Biochemist: The target is a CheW-like domain-containing protein from Pseudomonadaceae.

Target sequence: MQILVFQLADTAAALPTAVIRQVLPFLQLSRFPAAPPGVAGLMNLHGEAIPVVDVAAMSGAPGARARQDTRILLVDYPLPTSGHRPLGLVVEGVAGVHRISATSRRPAGIRLPDYPWLGDVLETPEGLWLWLDLDRLLSPALAALLFQEAA

Starting nanobody, numbered sequentially along the chain: QVQLQESGGGLVQPGGSLRLSCAASGFSINDDRMSWVRQAPGEGREWVSDIIIATDRTYYADSVKGRFTIARDNVKNTLYLLMDSLKSDDTAVYYCARHGLDYETGTRTIYWGQGTQVTVSS

Folding the sequences together gives this model.
């Protein structure tokens, strides 16, 4: 499978390119009051307000800094029923695309109950890379808030 | 060179079934989001179904949910659309599509097949 590699708290991390709709520069974001921790703001993309989260901040690390290799990954966030919603992910150190075997993915062997999106790793010739489990990144409460589901 | 070739279309009665195939070459269907899209005469293109093989996720438009199934054969590098309980409203040209990511520009390019005609009439 094809993956995009980035840095998460000085550790290599990955997402499959197939979930990435677009790779954007680190844009200025509209902040909103009382945003939960890890929410970076909103971006306007062709008239649509798209929520943006900071993966490092979500993961208990310092938030992303505006560097040359900092990007917003526009992903298709999967919904529990079916379908998906657009979500922006701020990530640092975007290093390019790699091809790996789908069987390289393993449980990390340590338990991180507050960070369920970090439970897996990729075994690579260069070492262990974090697998960002997109399905688990947003709690149901946070997804409801960010995607503003009809009551 | 990226190529997508659809087949398996034809004439079928209402309530009938068809299986569409999309043979892909020049890339692995595991790398990218793959879609089925249809176009009825005189209409715009309507999204039907997506598959992201890397995360084992499938998605369907409400108009086809429960009747159509997107499937794949990784060995043959081939995508399928299993269509059941066909209706006259399903009459369209069906296209296979690849959503390639250009990392350098950060954009997606959509690669289309030539399409296969499905006609549902009594």
């Amino acid at each position: 499978m094809q993956i995009l590699v980035f840095q998460l708290a000085d550790t290599a991390a990955a997402l499959p390119t197939a979930v990435i709709r677009q790779v954007l520069p680190f844009l200025q974001l509209s902040r909103f009051p009382a945003a939960p921790p890890g929410v970076a703001g909103l971006m306007n993309l062709h008239g649509e307000a798209i929520p943006v989260v900071d993966v490092a901040a979500m993961s208990g690390a310092p938030g992303a800094r505006a560097r040359q290799d900092t990007r917003i990954l526009l992903v298709d966030y999967p919904l529990p029923t079916s379908g998906h919603r657009p979500l922006g992910l701020v990530v640092e150190g975007v290093a390019g695309v790699h091809r790996i075997s789908a069987t390289s993915r393993r449980p990390a062997g340590i338990r991180l109950p507050d960070y369920p999106w970090l439970g897996d790793v990729l075994e690579t010739p260069e070492g262990l890379w974090l697998w960002l489990d997109l399905d688990r990144l947003l709690s149901p409460a946070l997804a409801a808030l960010l995607f503003q589901e009809a009551a | 060179q990226v190529q997508l070739q659809e087949s398996g279309g034809g004439l079928v009665q209402p309530g009938g079934s068809l299986r569409l195939s999309c043979a892909a070459s020049g890339f692995s269907i595991n790398d990218d989001r793959m879609s089925w899209v249809r176009q009825a005469p005189g209409e715009g293109r309507e999204w039907v179904s997506d598959i992201i093989i890397a995360t084992d996720r499938t998605y369907y438009a409400d108009s086809v949910k429960g009747r159509f199934t997107i499937a794949r054969d990784n060995v043959k590098n081939t995508l399928y659309l299993l269509m059941d309980s066909l209706k006259s409203d399903d009459t369209a040209v069906y296209y296979c599509a690849r959503h390639g990511l250009d990392y350098e520009t950060g954009t997606r390019t959509i690669y289309w097949g030539q399409g296969t005609q499905v006609t549902v009439s009594s």

Structural biologist: Every structure and binding effect we discuss is inferred by computation, not measured.

Biochemist: Take the nanobody mutations R33P/R108V. R33 in CDR1 forms a salt bridge with target D76, while R108 in CDR3 hydrogen-bonds to the target backbone at T17, I20 and R21 and rests against R21. Is this design affinity-enhancing, affinity-reducing or neutral?

Structural biologist: Strongly affinity-reducing, by prediction, so the starting design remains our baseline. No reliable binding position emerges. Losing the salt bridge or constraining the backbone with proline could be responsible, but this pair cannot separate the two mutations.

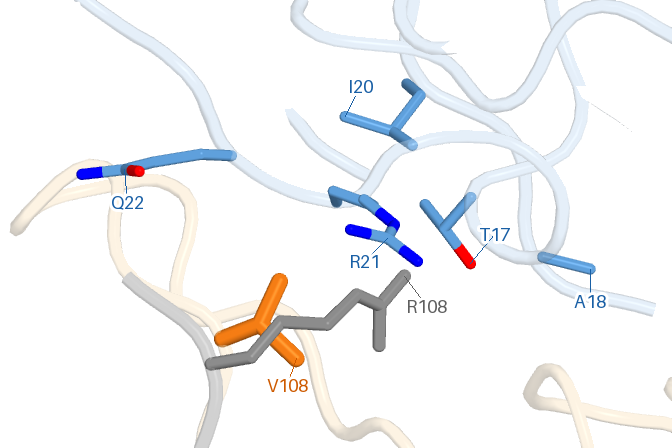
R108V beside target T17, I20 and R21, with the old side chain gray, the new one orange and target residues blue. The close-ups each come from a single predicted structure, whose polar contacts are dashed; some don't hold up in repeat predictions, and the text doesn't count them.

Biochemist: D32 in CDR1 only grazes target Q2 and A18. Does D32S improve recognition of the target?

Structural biologist: No, predicted recognition worsens, and we keep D32. The nanobody's placement becomes uncertain, and such faint original contacts do not explain the loss.

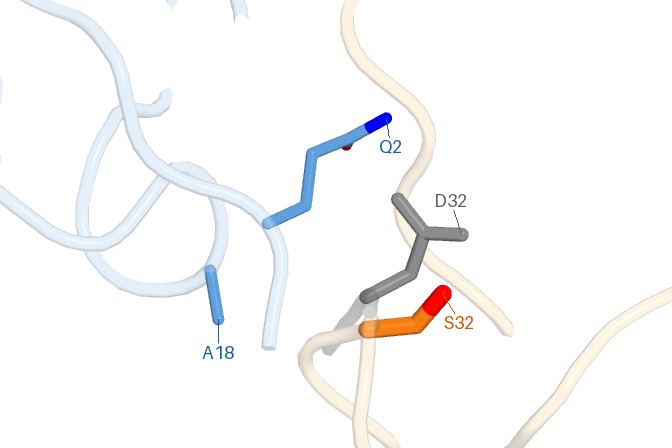
D32S near target Q2 and A18.

Biochemist: Y103 in CDR3 lies against target L4, V94, G96 and V97. Is Y103G worth pursuing for binding?

Structural biologist: No, it is expected to bind worse, so tyrosine stays. There is no dependable model of the new interface, but glycine has no side chain and would presumably leave that hydrophobic patch uncovered. It may also loosen the loop.

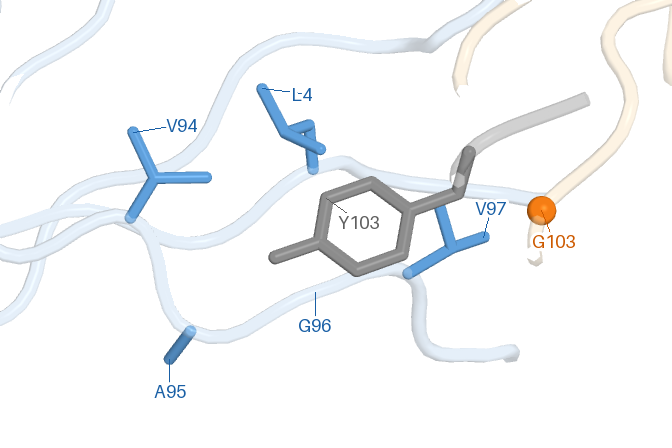
Y103G beside target L4, V94, G96 and V97.

Biochemist: D32Q/R108F replaces the aspartate grazing target Q2 and A18, and the arginine bonded to the target backbone at T17, I20 and R21. How would you classify it?

Structural biologist: Neutral for predicted affinity, so the baseline stands. Q32 brushes target A18, and F108 meets target R21 without the hydrogen bonds. The nanobody shifts: its W47 reaches target G83, and its D50 touches and hydrogen-bonds to target H84. Meanwhile its D31 loses contacts with target Q2 and T17, and its I52 leaves target A18. Gains and losses may roughly cancel.

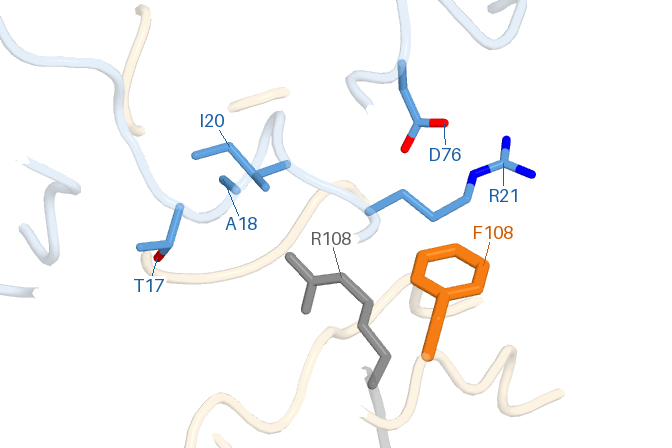
R108F near target T17, I20, R21 and D76.

Biochemist: In CDR2, T55 lightly touches target P16 and V19, and Y59 rests on target G83 and H84. Does T55S/Y59E confer better recognition?

Structural biologist: No, computed recognition worsens, and neither mutation is kept. The bound arrangement is unresolved. Trading an aromatic ring for a carboxylate may sacrifice packing, though the smaller serine could contribute too.

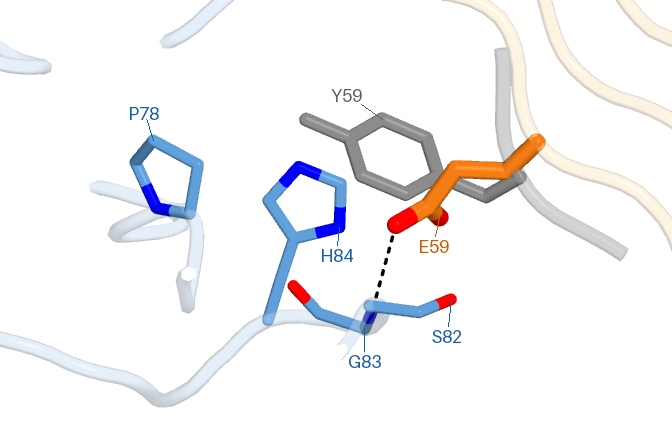
Y59E beside target P78, G83 and H84.

Biochemist: N30E/T55V changes that same threonine by target P16 and V19, plus a CDR1 asparagine with no consistent target contact. Is it worth pursuing?

Structural biologist: Yes, it is predicted to bind better and becomes the baseline. E30 just reaches target M1, while V55 settles against target V19. Valine replaces threonine's hydroxyl with a methyl, which plausibly suits that nonpolar neighbor, although neither mutation can take sole credit.

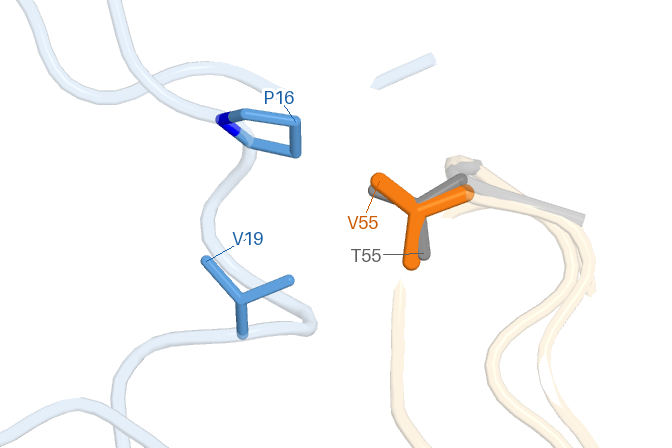
T55V beside target P16 and V19.

Biochemist: D31 in CDR1 forms a salt bridge with target R99, leans on target Q2, and hydrogen-bonds to the target backbone at Q2 and T17. Does D31Y enhance affinity, reduce it or leave it alone?

Structural biologist: It sharply reduces predicted affinity, so D31 stays. The design cannot be placed with confidence. Tyrosine removes the charge that complements target R99 and may be too bulky for this polar site.

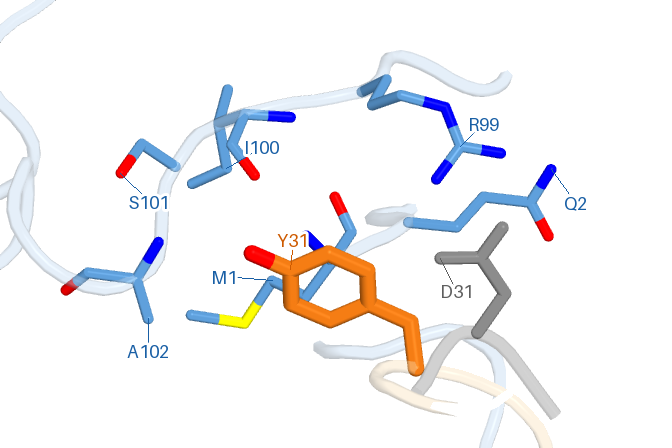
D31Y, overlaid on the earlier design's pose, near target M1, Q2 and R99.

Biochemist: In this baseline, R108 hydrogen-bonds to the target backbone at T17 and I20 and lies against target R21. Does R108V alone improve recognition?

Structural biologist: Yes, predicted recognition improves greatly, and R108V joins the baseline. Valine retains the contact with target R21, although those hydrogen bonds disappear, as does the one from nanobody D31 to target T17. A compact, neutral side chain may fit better beside a positive arginine. This also points toward R33P as the problem in R33P/R108V, though the baseline differs.

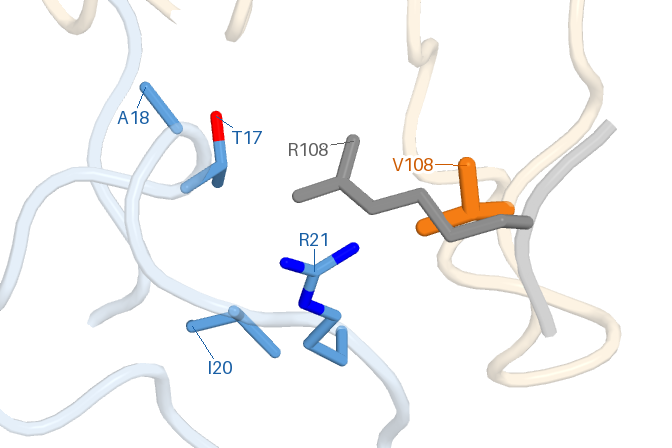
R108V beside target T17, A18, I20 and R21.

Biochemist: In CDR2, D50 skims target H84, while R57 contacts target P78 and D135, forming a salt bridge with the latter. Is D50L/R57Y worth taking forward?

Structural biologist: No, it is expected to bind far worse, and the baseline holds. The models offer no trustworthy complex. Losing the charge pairing with target D135 is a likely cost, but D50L may add its own.

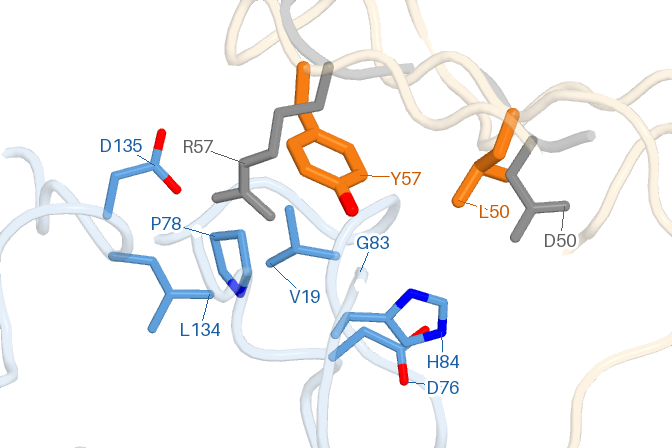
D50L/R57Y near target D76, P78, H84 and D135.

Biochemist: Nanobody Y59 sits against target G83 and H84, and G100 in CDR3 has no lasting target contact. How do you classify Y59H/G100H?

Structural biologist: Strongly affinity-enhancing in the predictions, so both enter the baseline. H59 keeps a ring against target H84 but no longer covers G83, and H100 lightly touches target Q2. These contacts do not explain so large a gain. Replacing glycine might steady CDR3, but the two effects are not separated.

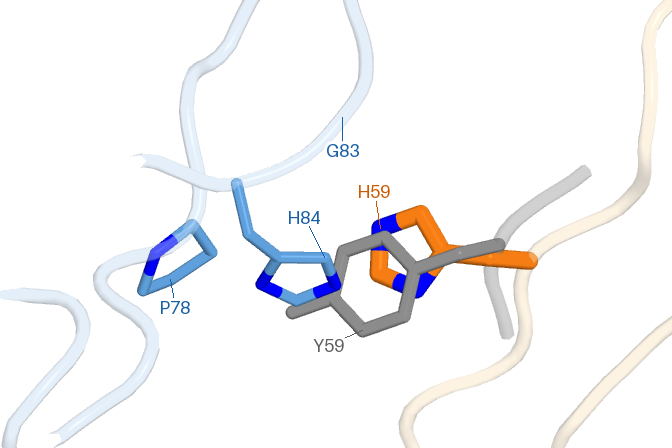
Y59H beside target P78, G83 and H84.

Biochemist: Nanobody R33 pairs with target D76 but also sits near the like charge of target R21. Y103 covers target L4, V94, G96 and V97. Does R33P/Y103I improve recognition?

Structural biologist: No, modelled recognition is much worse, so we keep neither. P33 touches target A18 and has no salt bridge, while I103 retains only target L4 and V97. Elsewhere, nanobody D31 loses its hydrogen bond to target Q2, and nanobody I52 and A54 lose target V19 and P16, respectively. The disruption appears to spread beyond the mutated sites.

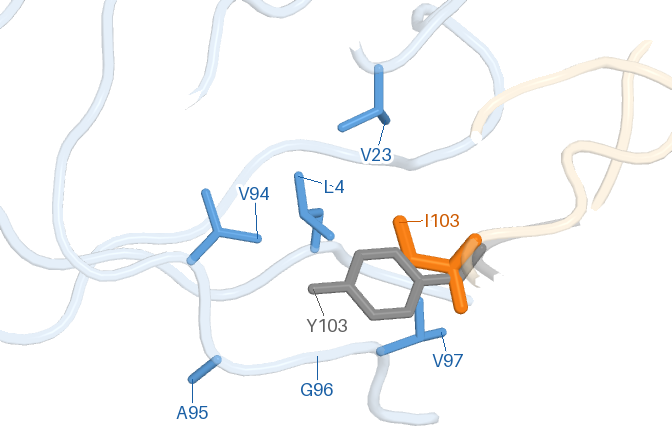
Y103I beside target L4, V94, G96 and V97.

Biochemist: R33Y puts a ring in place of that arginine near target D76 and R21. Is it worth pursuing?

Structural biologist: No, predicted binding is weaker, and R33 stays. Tyrosine rests against target R21 but cannot form the salt bridge to D76. That attraction seems to outweigh any benefit from removing the nearby repulsion.

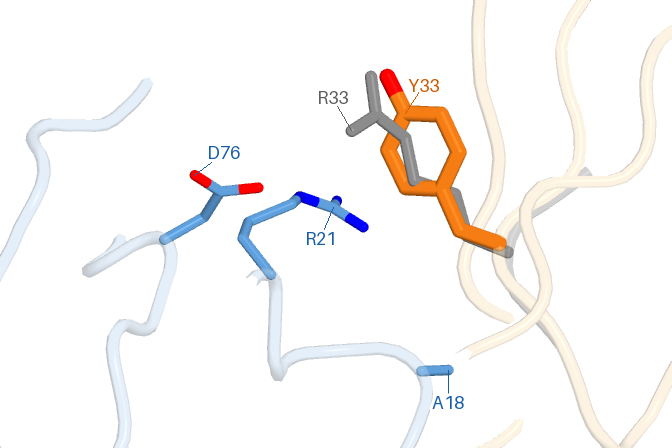
R33Y near target A18, R21 and D76.

Biochemist: L101 in CDR3 nestles against target T17, I20 and V23. Is L101Y enhancing, reducing or neutral?

Structural biologist: Affinity-reducing, as computed, so leucine remains. Y101 keeps those neighbors and adds a backbone hydrogen bond with target Q2, but nanobody Y103 loses touch with target V94. The larger ring may strain the local fit by more than the new bond repays.

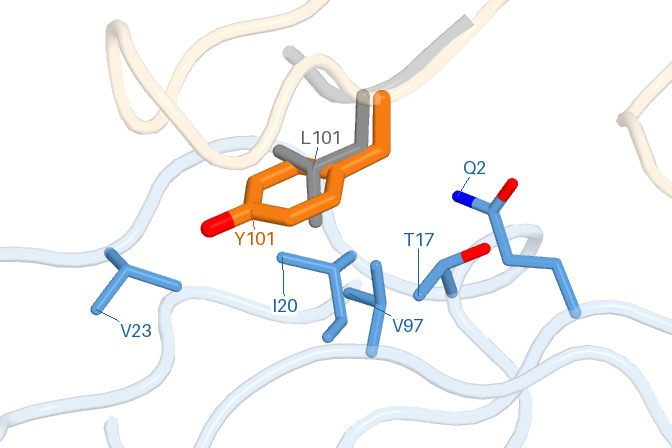
L101Y beside target Q2, T17, I20 and V23.

Biochemist: Nanobody R57 now hydrogen-bonds to the backbone of target D76, besides touching P78 and pairing with D135. Y103 covers the target patch around L4 and V97. Does R57S/Y103D give better recognition?

Structural biologist: No, predicted recognition falls steeply, and the baseline is unchanged. No convincing binding mode appears. Both mutations could hurt: serine lacks arginine's reach and charge, and aspartate would bring a charge to a hydrophobic surface.

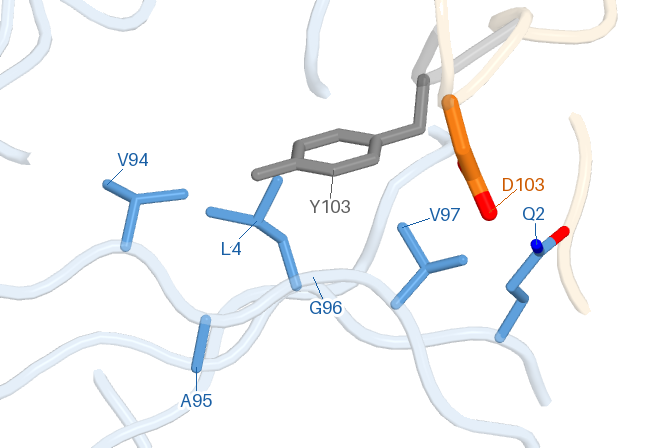
Y103D, overlaid on the earlier design's pose, near target L4, V94 and V97.

Biochemist: What about Y103I alone, replacing the ring over target L4, V94, G96 and V97? Is that worth pursuing?

Structural biologist: Not for binding, which is predicted to be about the same, so we retain Y103. Isoleucine still contacts target L4 and V97, suggesting that hydrophobic bulk, which glycine lacks, is enough here. It also implicates proline in the large loss with R33P/Y103I.

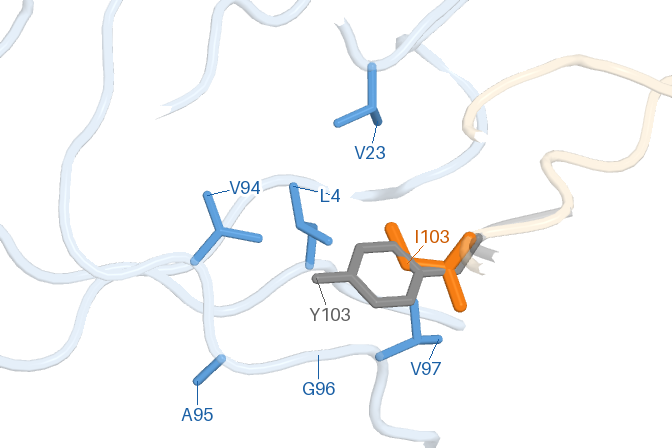
Y103I near target L4, V23, V94 and V97.

Biochemist: Nanobody D31 touches target M1, Q2 and R99, bonding to the Q2 backbone and pairing with R99's charge. A54 in CDR2 meets target M1 and P16. How would you classify D31T/A54I?

Structural biologist: Strongly affinity-reducing in the models, so neither is adopted. The nanobody shifts, leaving T31 only glancing contacts with target Q2 and R99, while I54 keeps alanine's partners. The lost salt bridge is a plausible cause, as with D31Y, though isoleucine's bulk may also matter.

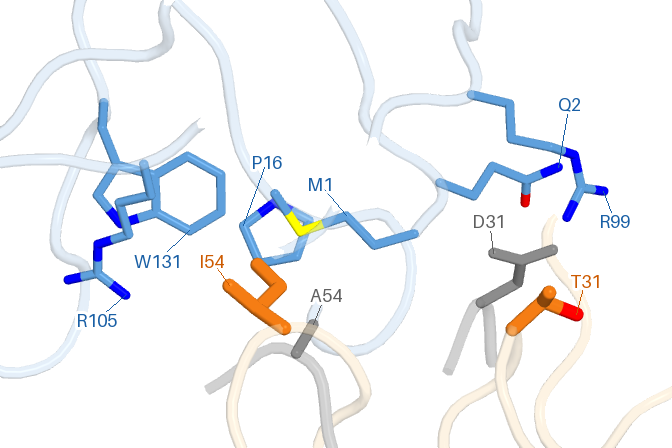
D31T/A54I near target M1, Q2, P16 and R99.

Biochemist: R57L/T107N replaces the arginine engaging target D76, P78 and D135, and a CDR3 threonine resting on target Q22. Does it improve recognition?

Structural biologist: No, recognition is predicted to be far poorer, and the baseline stays. The new contacts cannot be assigned reliably. Leucine's side chain can supply neither the salt bridge nor the hydrogen bond, which may explain the loss, but T107N could share the blame.

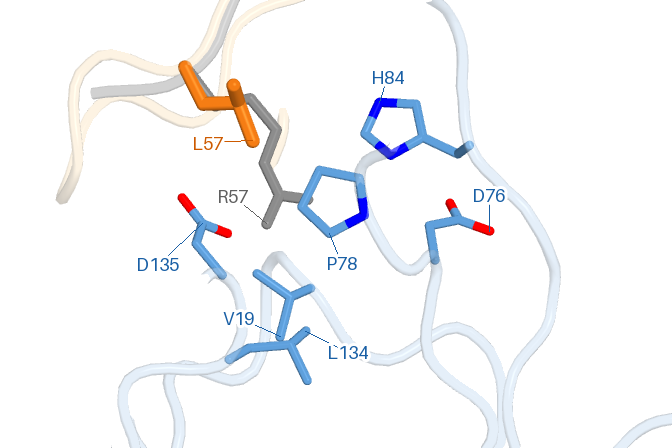
R57L, overlaid on the earlier design's pose, near target D76, P78 and D135.

Biochemist: Which design ranks best overall?

Structural biologist: The one carrying N30E/T55V/Y59H/G100H/R108V. It is predicted to bind far better than the starting nanobody, and its interface is modelled with confidence.

Its sequence: QVQLQESGGGLVQPGGSLRLSCAASGFSIEDDRMSWVRQAPGEGREWVSDIIIAVDRTHYADSVKGRFTIARDNVKNTLYLLMDSLKSDDTAVYYCARHHLDYETGTVTIYWGQGTQVTVSS

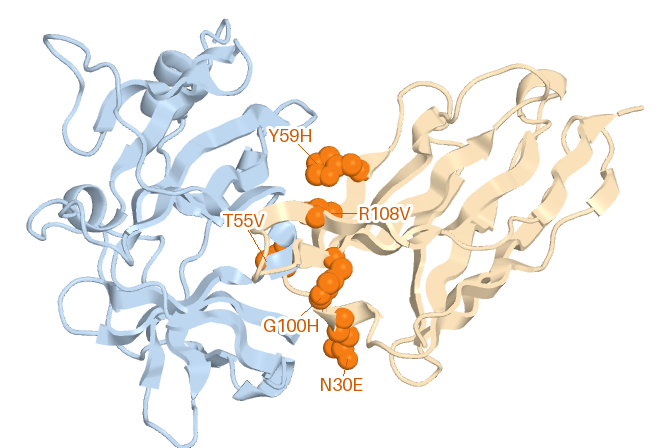
The final complex, with the target pale blue, the nanobody pale orange and side chains that differ from the start as orange spheres.

Biochemist: So what does this target want from a binder?

Structural biologist: The predictions favor complementary charges at nanobody D31, R33 and R57, facing target R99, D76 and D135, respectively. Single mutations support the first two, whereas the case for R57 rests on paired mutations.

They also favor hydrophobic side chains in CDR3: leucine over tyrosine at 101, against target T17, I20 and V23, and either tyrosine or isoleucine at 103, against target L4 and V97. At 108, compact, neutral valine is preferred to arginine beside target R21. Around these, nanobody I52 covers target A18 and V19, A54 meets target M1 and P16, T107 touches target Q22, and G106 bonds backbone to backbone with target V23. N30E/T55V and Y59H/G100H are each favored as a pair.

The predictions argue against removing the salt bridges, particularly with proline at 33, against serine at 32, and against stripping the hydrophobic side chain from 103. They appear to reward matching charge and size more than extra hydrogen bonds.